Our target was a helix-turn-helix DNA binding protein, or possibly one domain of it, and our binder was a nanobody. Every structure and binding effect here was computed, and none was measured at the bench.

The target sequence: MNCTKCGQLPKQVRGMCRSCFLADRPWPEQYDEMHAIGRSDWEIAKTMNQDPATFARMAASYGRTLDSVMTQIVRDYRLAKGWAS

The starting nanobody: QVQLQESGGGLVQAGGSLRLSCAASGRTFFIIQVGWFRQAPGKEREFVAAIRWLVGNTNYADSVKGRFTISRDNAKNTVYLQMNSLKPEDTAVYYCAASDDYANPNNYAYWGQGTQVTVSS

Predicted starting complex, target first:
Amino acid sequence: MNCTKCGQLPKQVRGMCRSCFLADRPWPEQYDEMHAIGRSDWEIAKTMNQDPATFARMAASYGRTLDSVMTQIVRDYRLAKGWAS
Amino acid sequence: QVQLQESGGGLVQAGGSLRLSCAASGRTFFIIQVGWFRQAPGKEREFVAAIRWLVGNTNYADSVKGRFTISRDNAKNTVYLQMNSLKPEDTAVYYCAASDDYANPNNYAYWGQGTQVTVSS
Repeated sequence: MNCTKCGQLPKQVRGMCRSCFLADRPWPEQYDEMHAIGRSDWEIAKTMNQDPATFARMAASYGRTLDSVMTQIVRDYRLAKGWAS
Repeated sequence: QVQLQESGGGLVQAGGSLRLSCAASGRTFFIIQVGWFRQAPGKEREFVAAIRWLVGNTNYADSVKGRFTISRDNAKNTVYLQMNSLKPEDTAVYYCAASDDYANPNNYAYWGQGTQVTVSS
């Protein structure tokens, strides 16, 4: 039977395929796993498919400090949201 | 993934103008830079212009400076190439490309299908 989240791959864990199960874990668990193997915050955000502003808000909510590159990207992203107006 | 779609190409007389559009969709949050490239038959693809997605800085090939202007519309996730004072040597297929590589912004991972620009004398 297929995954209850995506409907495209076989069930493996708690009714979900492996991919959907891993993506359904709490934000800090996903972040810390990637951070521990040396991924930058930018690469982690891309993997989690989170825009820079959302990623920064989640990191703040869970007490994680962003690296200096990501801090700059977040600042530029927030400013750019008003660029065309 | 990021999808890019070019439009605005066509046939124009020398001295004329065209505006190309590159519409981005998908994971556009991670676009760092968009560039325009062109390739004439039998020649290597060459850089034309680039714009930093978030901060808006631009860069141009020497052959197009003063004639071409790259810009973007944040609300539409679209990049434009305004081409003025067109010459027959500007005839090529024009491609837009996008980079999501913060460390190497000139590393373009995503490419459009291309749009033909033909400049007749």

The site was largely helical, offering hydrophobic surface at W42, V69, I73 and Y77, a positive charge at K46, and a polar loop from N49 to D51. The nanobody met it with R27, F29, F30 and I32 from its first binding loop, CDR1, L54 and V55 from CDR2, D100 and Y102 from CDR3, and framework N74.

Numbering runs sequentially along each chain, without an antibody scheme. All mutations were in the nanobody, and each mutant was compared with the template, the best design up to that point.

## Mutant 1

We began with F to L at position 30, G to L at 56 and Y to E at 102. Put simply, the binder was predicted to stick about as before, so the template stayed. F30 had lain against target W42, A45, K46, N49 and Q50, whereas leucine kept only K46. Binder F29 gained target P52, E102 kept tyrosine's partners, and position 56 made no lasting contact. Gains and losses may have cancelled.

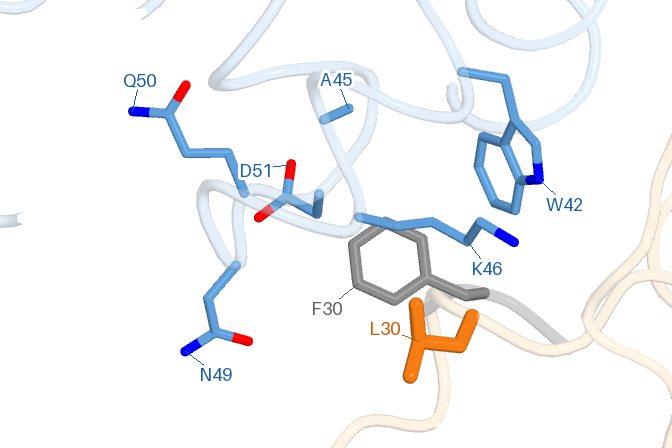
F to L at position 30, old side chain gray and new orange, with target W42, A45, K46 and N49 to D51 in blue. Dashes in these pictures mark polar contacts in a single prediction; a bond that most other predictions lack is treated as absent in the text.

## Mutant 2

L to F at position 54 with Y to K at 102 appeared detrimental to predicted binding. The original residues had touched target D76 and Y77, and W42, V69 and I73, respectively. The mutant could not be placed reliably, leaving the cause open.

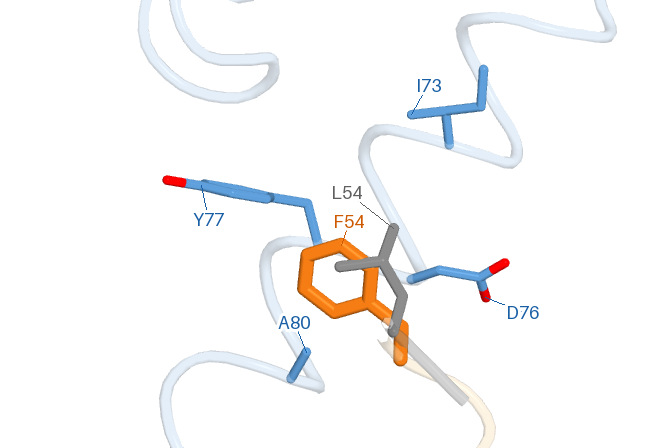
L to F at position 54, overlaid on the earlier pose, with target I73, D76, Y77 and A80.

## Mutant 3

Once F to I at position 29 and L to D at 54 were made, the binder was expected to grip more loosely than the template. No trustworthy pose emerged, but L54 had rested on target D76, which might repel an aspartate.

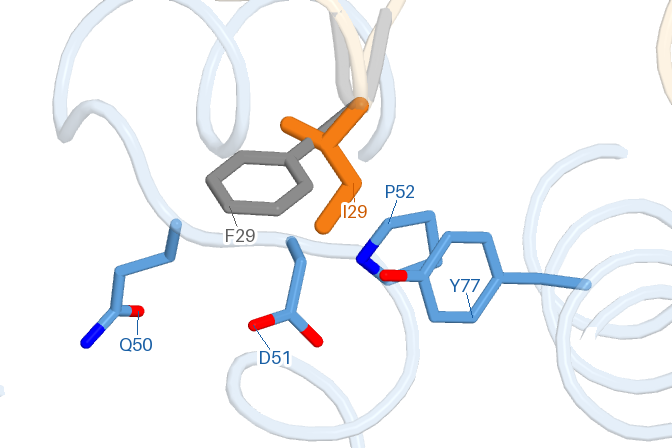
F to I at position 29, overlaid on the earlier pose, with target Q50, D51, P52 and Y77.

## Mutant 4

Changing F to L at position 29 and Y to H at 102 hurt predicted binding. Both mutations shrank aromatic side chains, one against target D51 and one against W42, V69 and I73, but the new contacts were too uncertain to explain the loss.

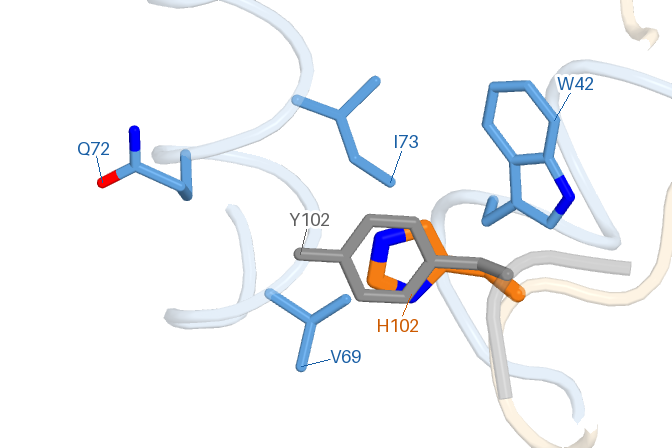
Y to H at position 102, with target W42, V69, Q72 and I73.

## Mutant 5

Put simply, I to L at position 32 and Y to N at 102 made the modelled binder stick more tightly, and this became the template. Leucine still touched target W42, while asparagine kept W42 and I73 but lost V69. Leucine, branching farther from the backbone, may have fitted better, though the contacts gave no clear explanation.

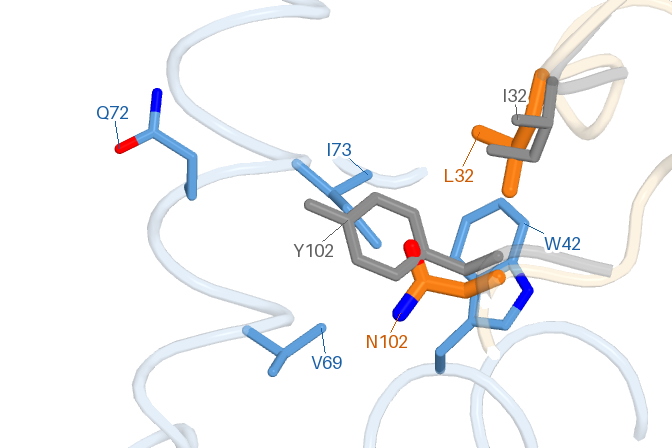
Y to N at position 102 and I to L at 32, with target W42, V69, Q72 and I73.

## Mutant 6

L to M at position 32 with D to W at 100 appeared highly detrimental to computed binding. Binder D100 had made backbone hydrogen bonds to target W42 and K46, plus a salt bridge to K46. Bulky tryptophan may have disrupted that arrangement, though its placement was unresolved.

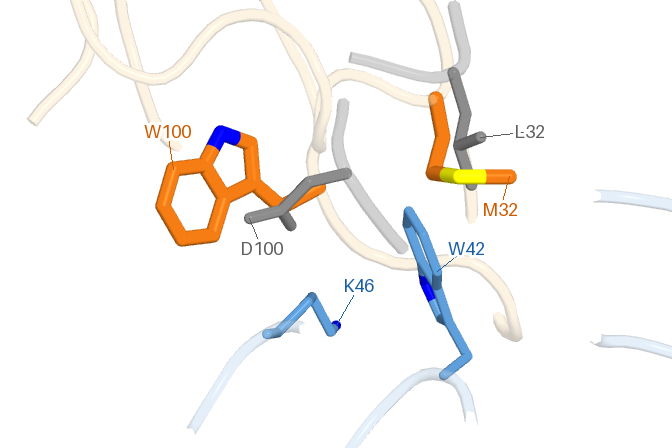
D to W at position 100 and L to M at 32, with target W42 and K46.

## Mutant 7

With R to K at position 27, L to H at 32 and L to V at 54, the predicted grip was far looser. Binder R27 had hydrogen-bonded to target N49 and the K46 backbone. Lysine might not reproduce those bonds, but we had no dependable structure to check.

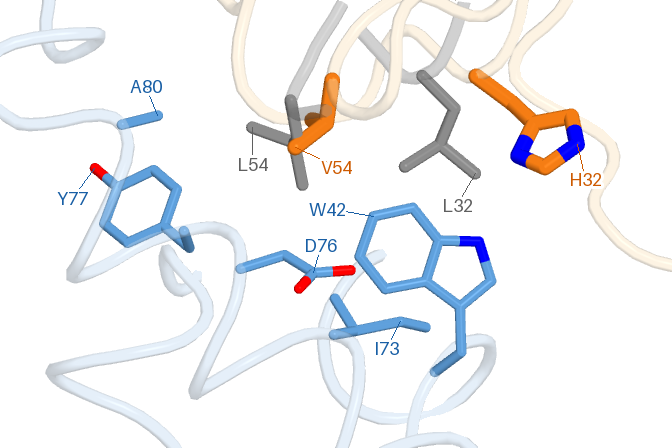
L to V at position 54 and L to H at 32, with target W42, I73, D76, Y77 and A80.

## Mutant 8

Changing L to I at position 32 and L to V at 54 badly hurt predicted binding and left the pose uncertain. Both replacements stayed hydrophobic but branched next to the backbone, suggesting that shape mattered against target W42, or D76 and Y77.

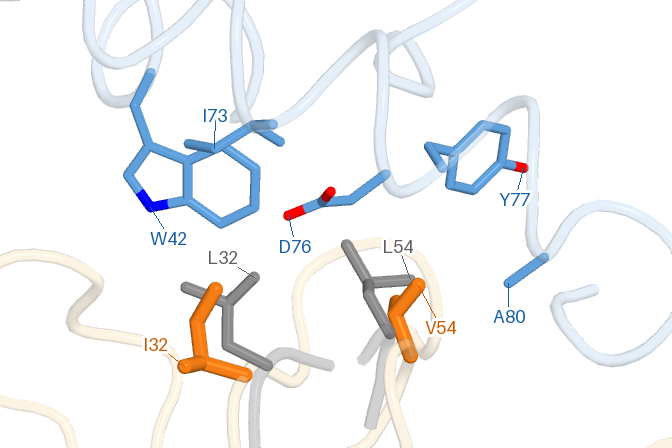
L to V at position 54 and L to I at 32, with target W42, I73, D76, Y77 and A80.

## Mutant 9

F to Y at position 29, F to L at 30 and L to I at 32 made the modelled binder stick less tightly. Tyrosine added contact with target P52 and a hydrogen bond to the N49 backbone, and isoleucine kept W42. But binder L30 again touched only target K46, a loss that perhaps went uncompensated here.

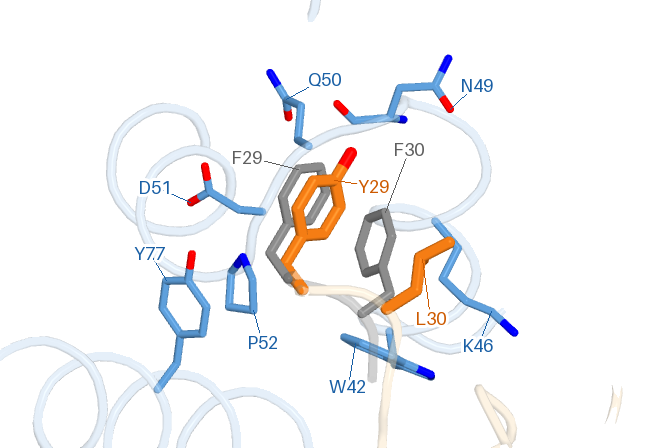
F to Y at position 29 and F to L at 30, with target W42, K46, N49 to P52 and Y77.

## Mutant 10

F to L at position 29, L to P at 54 and D to E at 100 appeared severely detrimental to predicted binding. Proline may have distorted CDR2 where leucine had met target D76 and Y77, but without a credible pose that remained conjecture.

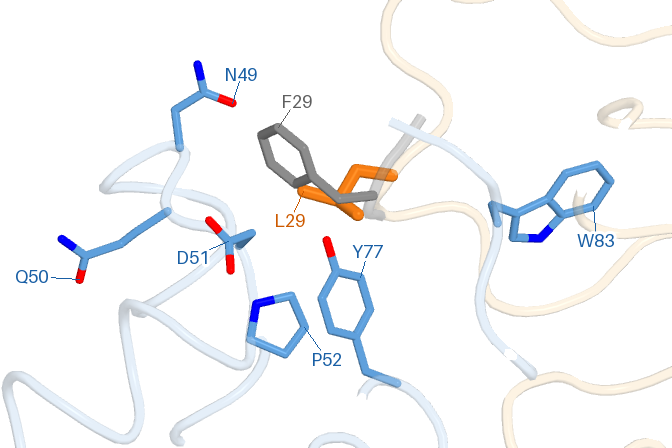
F to L at position 29, with target N49 to P52, Y77 and W83.

## Mutant 11

Once F to L at position 30, L to H at 32 and L to V at 54 were made, the expected grip was much looser. The complex was unresolved, though the first two mutations plausibly thinned the hydrophobic cover over target W42.

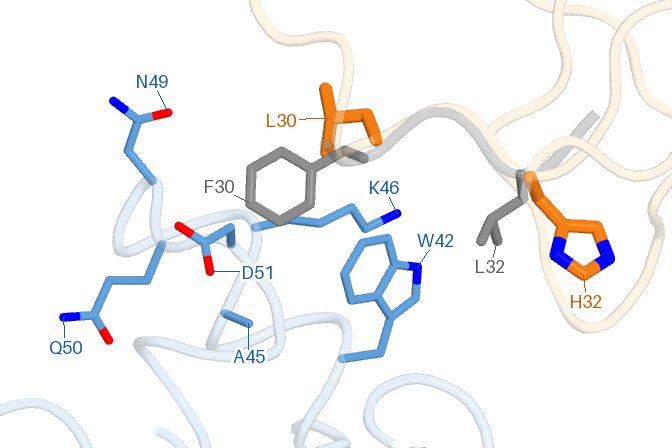
F to L at position 30 and L to H at 32, with target W42, A45, K46 and N49 to D51.

## Mutant 12

Changing V to T at position 55, N to Y at 102 and N to G at 106 hurt computed binding. Threonine only grazed target D76, where valine had packed, and tyrosine traded target W42 for V69. Position 106 had no stable contact either way, so any effect there was probably indirect.

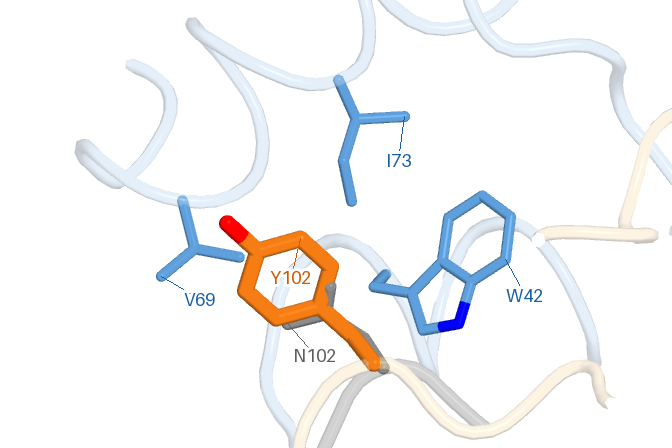
N to Y at position 102, with target W42, V69 and I73.

## Mutant 13

F to H at position 30, L to F at 54 and N to P at 102 left the modelled binder sticking much as before, and the template stayed. Histidine covered less surface but kept target W42 and K46 and hydrogen-bonded to the Q50 backbone. Phenylalanine added target A80, and proline added V69. Perhaps offsetting this, binder F29 lost target Y77, and binder D100 lost its backbone bond to K46.

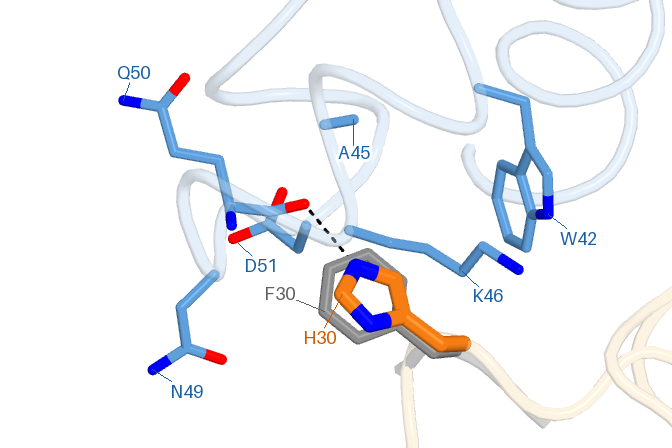
F to H at position 30, with target W42, A45, K46 and N49 to D51.

## Mutant 14

F to M at position 29, D to N at 100 and N to E at 102 appeared greatly beneficial to predicted binding, and all were carried into the template. Methionine kept target D51 and Y77 while releasing Q50. Asparagine gave up the salt bridge to target K46 but preserved both backbone hydrogen bonds. Glutamate swapped target I73 for V69 and hydrogen-bonded to S40, despite the nearby negative charge of E43. That bond may have helped, but no mutation was tested alone.

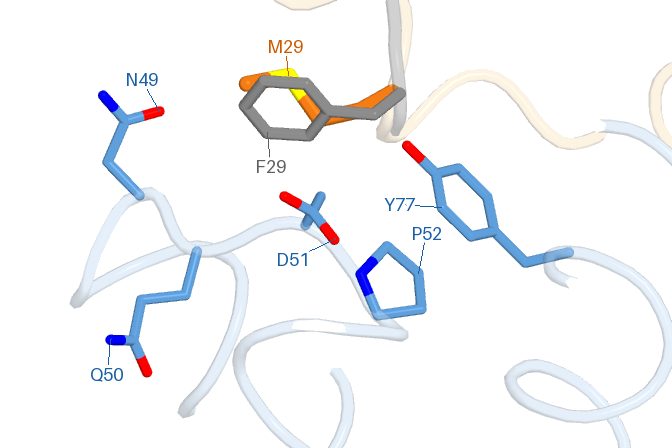
F to M at position 29, with target N49 to P52 and Y77.

## Mutant 15

With R to L at position 27, M to N at 29 and E to V at 102, the predicted grip was far looser than the new template's. Leucine lost arginine's hydrogen bonds to target K46 and N49, and valine lost the bond to S40. Asparagine's new bond to target Y77 apparently could not compensate.

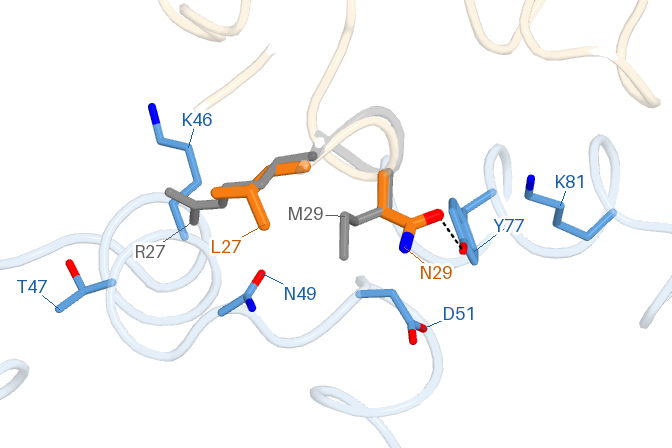
M to N at position 29 and R to L at 27, with target K46, T47, N49, D51, Y77 and K81.

## Mutant 16

Changing F to T at position 30, L to E at 32 and N to D at 100 sharply hurt predicted binding. No convincing placement emerged, but removing a ring and introducing charge beside target W42 could have spoiled the packing there.

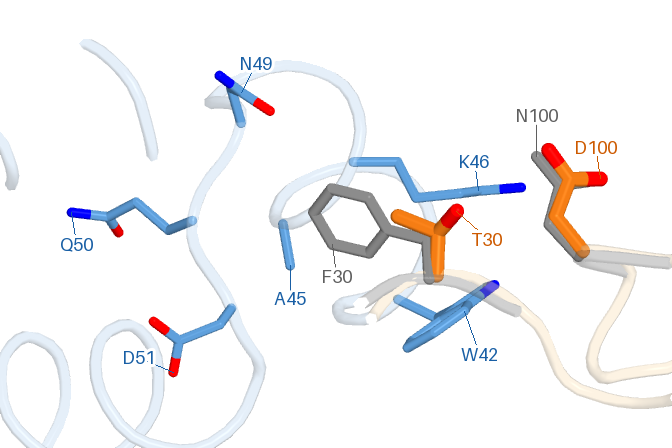
F to T at position 30 and N to D at 100, overlaid on the earlier pose, with target W42, A45, K46 and N49 to D51.

## Mutant 17

Put simply, F to Y at position 30 and E to D at 102 made the modelled binder stick far less tightly. Tyrosine gained hydrogen bonds to the target backbone at A45 and Q50 but stopped packing against A45 and N49. The shorter aspartate lost target S40 while staying near E43, perhaps keeping the repulsion without the reward. Binder N100 also lost its packing against target K46.

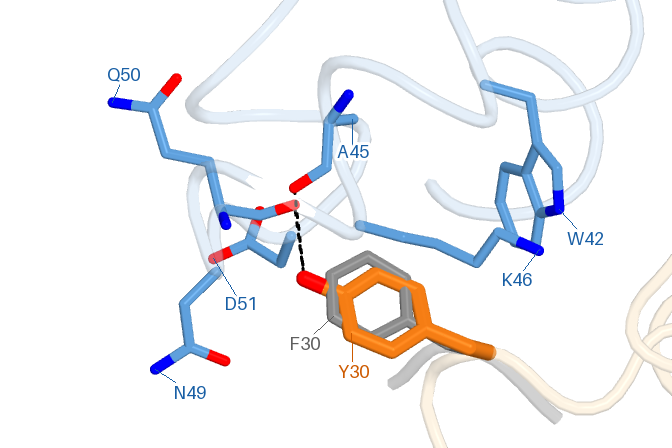
F to Y at position 30, with target W42, A45, K46 and N49 to D51.

## Mutant 18

M to L at position 29, F to Y at 30 and L to V at 32 appeared strongly detrimental to computed binding. This stretch of CDR1 had spanned the target from W42 to D51 and Y77. Its new arrangement was too uncertain to single out a cause.

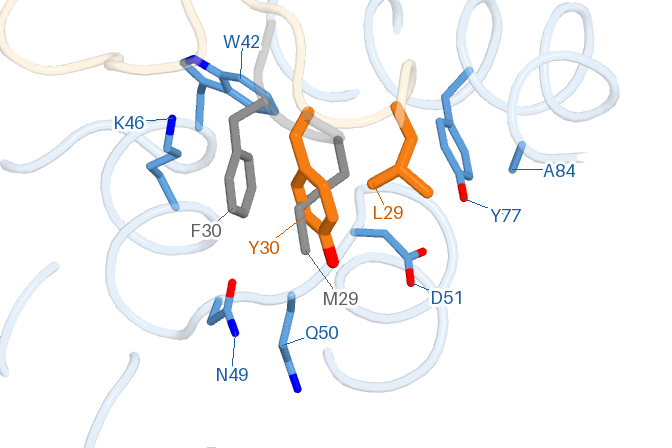
F to Y at position 30 and M to L at 29, with target W42, K46, N49 to D51, Y77 and A84.

## Mutant 19

Once L to I at position 32, L to S at 54 and N to D at 100 were made, the expected grip was far looser. Isoleucine kept target W42, and aspartate restored the salt bridge to K46. However, serine lost target Y77 and binder V55 lost target D76, suggesting that the bridge could not make up for weakened CDR2 packing.

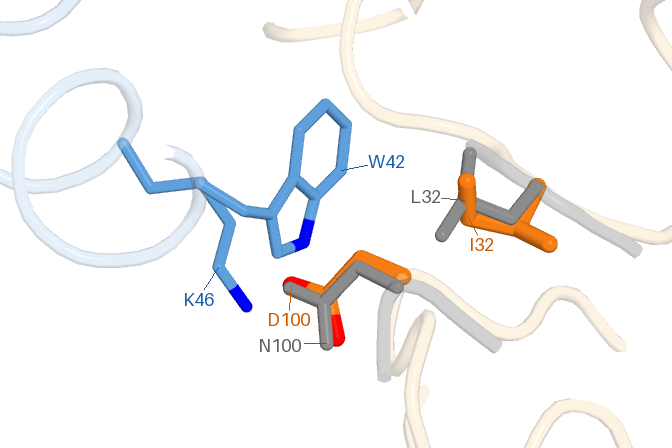
N to D at position 100 and L to I at 32, with target W42 and K46.

## What the target wanted

The best design was mutant 14, predicted to bind far better than the start, with a moderately confident interface. It carried F to M at position 29, I to L at 32, D to N at 100 and Y to E at 102.

Its sequence: QVQLQESGGGLVQAGGSLRLSCAASGRTMFILQVGWFRQAPGKEREFVAAIRWLVGNTNYADSVKGRFTISRDNAKNTVYLQMNSLKPEDTAVYYCAASNDEANPNNYAYWGQGTQVTVSS

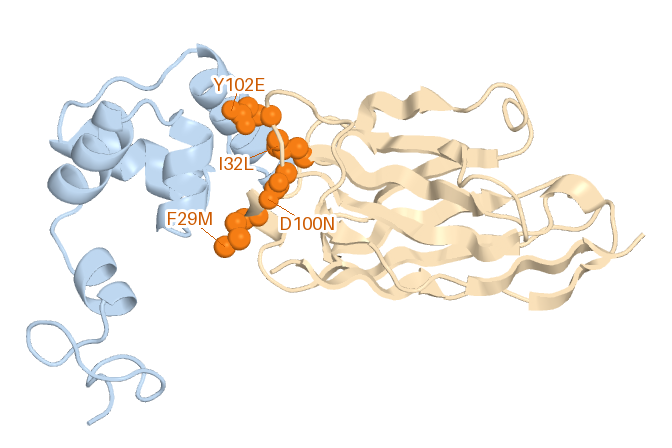
The final complex, target pale blue and nanobody pale orange, with side chains that differ from the start as orange spheres.

So what did the predictions favor? Since mutations always came in groups, these lessons are inferences. In CDR1, they favored arginine at 27 for hydrogen bonds to target K46 and N49, methionine at 29 against D51 and Y77, phenylalanine at 30 spread across W42, K46 and the adjoining loop, and leucine at 32 on W42. In CDR2, they favored hydrophobic packing on target D76 and Y77, with leucine or possibly phenylalanine at 54 and valine at 55. In CDR3, they favored asparagine at 100, which held the backbone bonds without needing a salt bridge, and glutamate at 102, long enough to reach target S40.

They went against mutants with smaller residues at 54, polar residues at 32, great bulk at 100 or replacements for R27. And an added hydrogen bond or salt bridge was no guarantee of better predicted binding when contacts elsewhere gave way.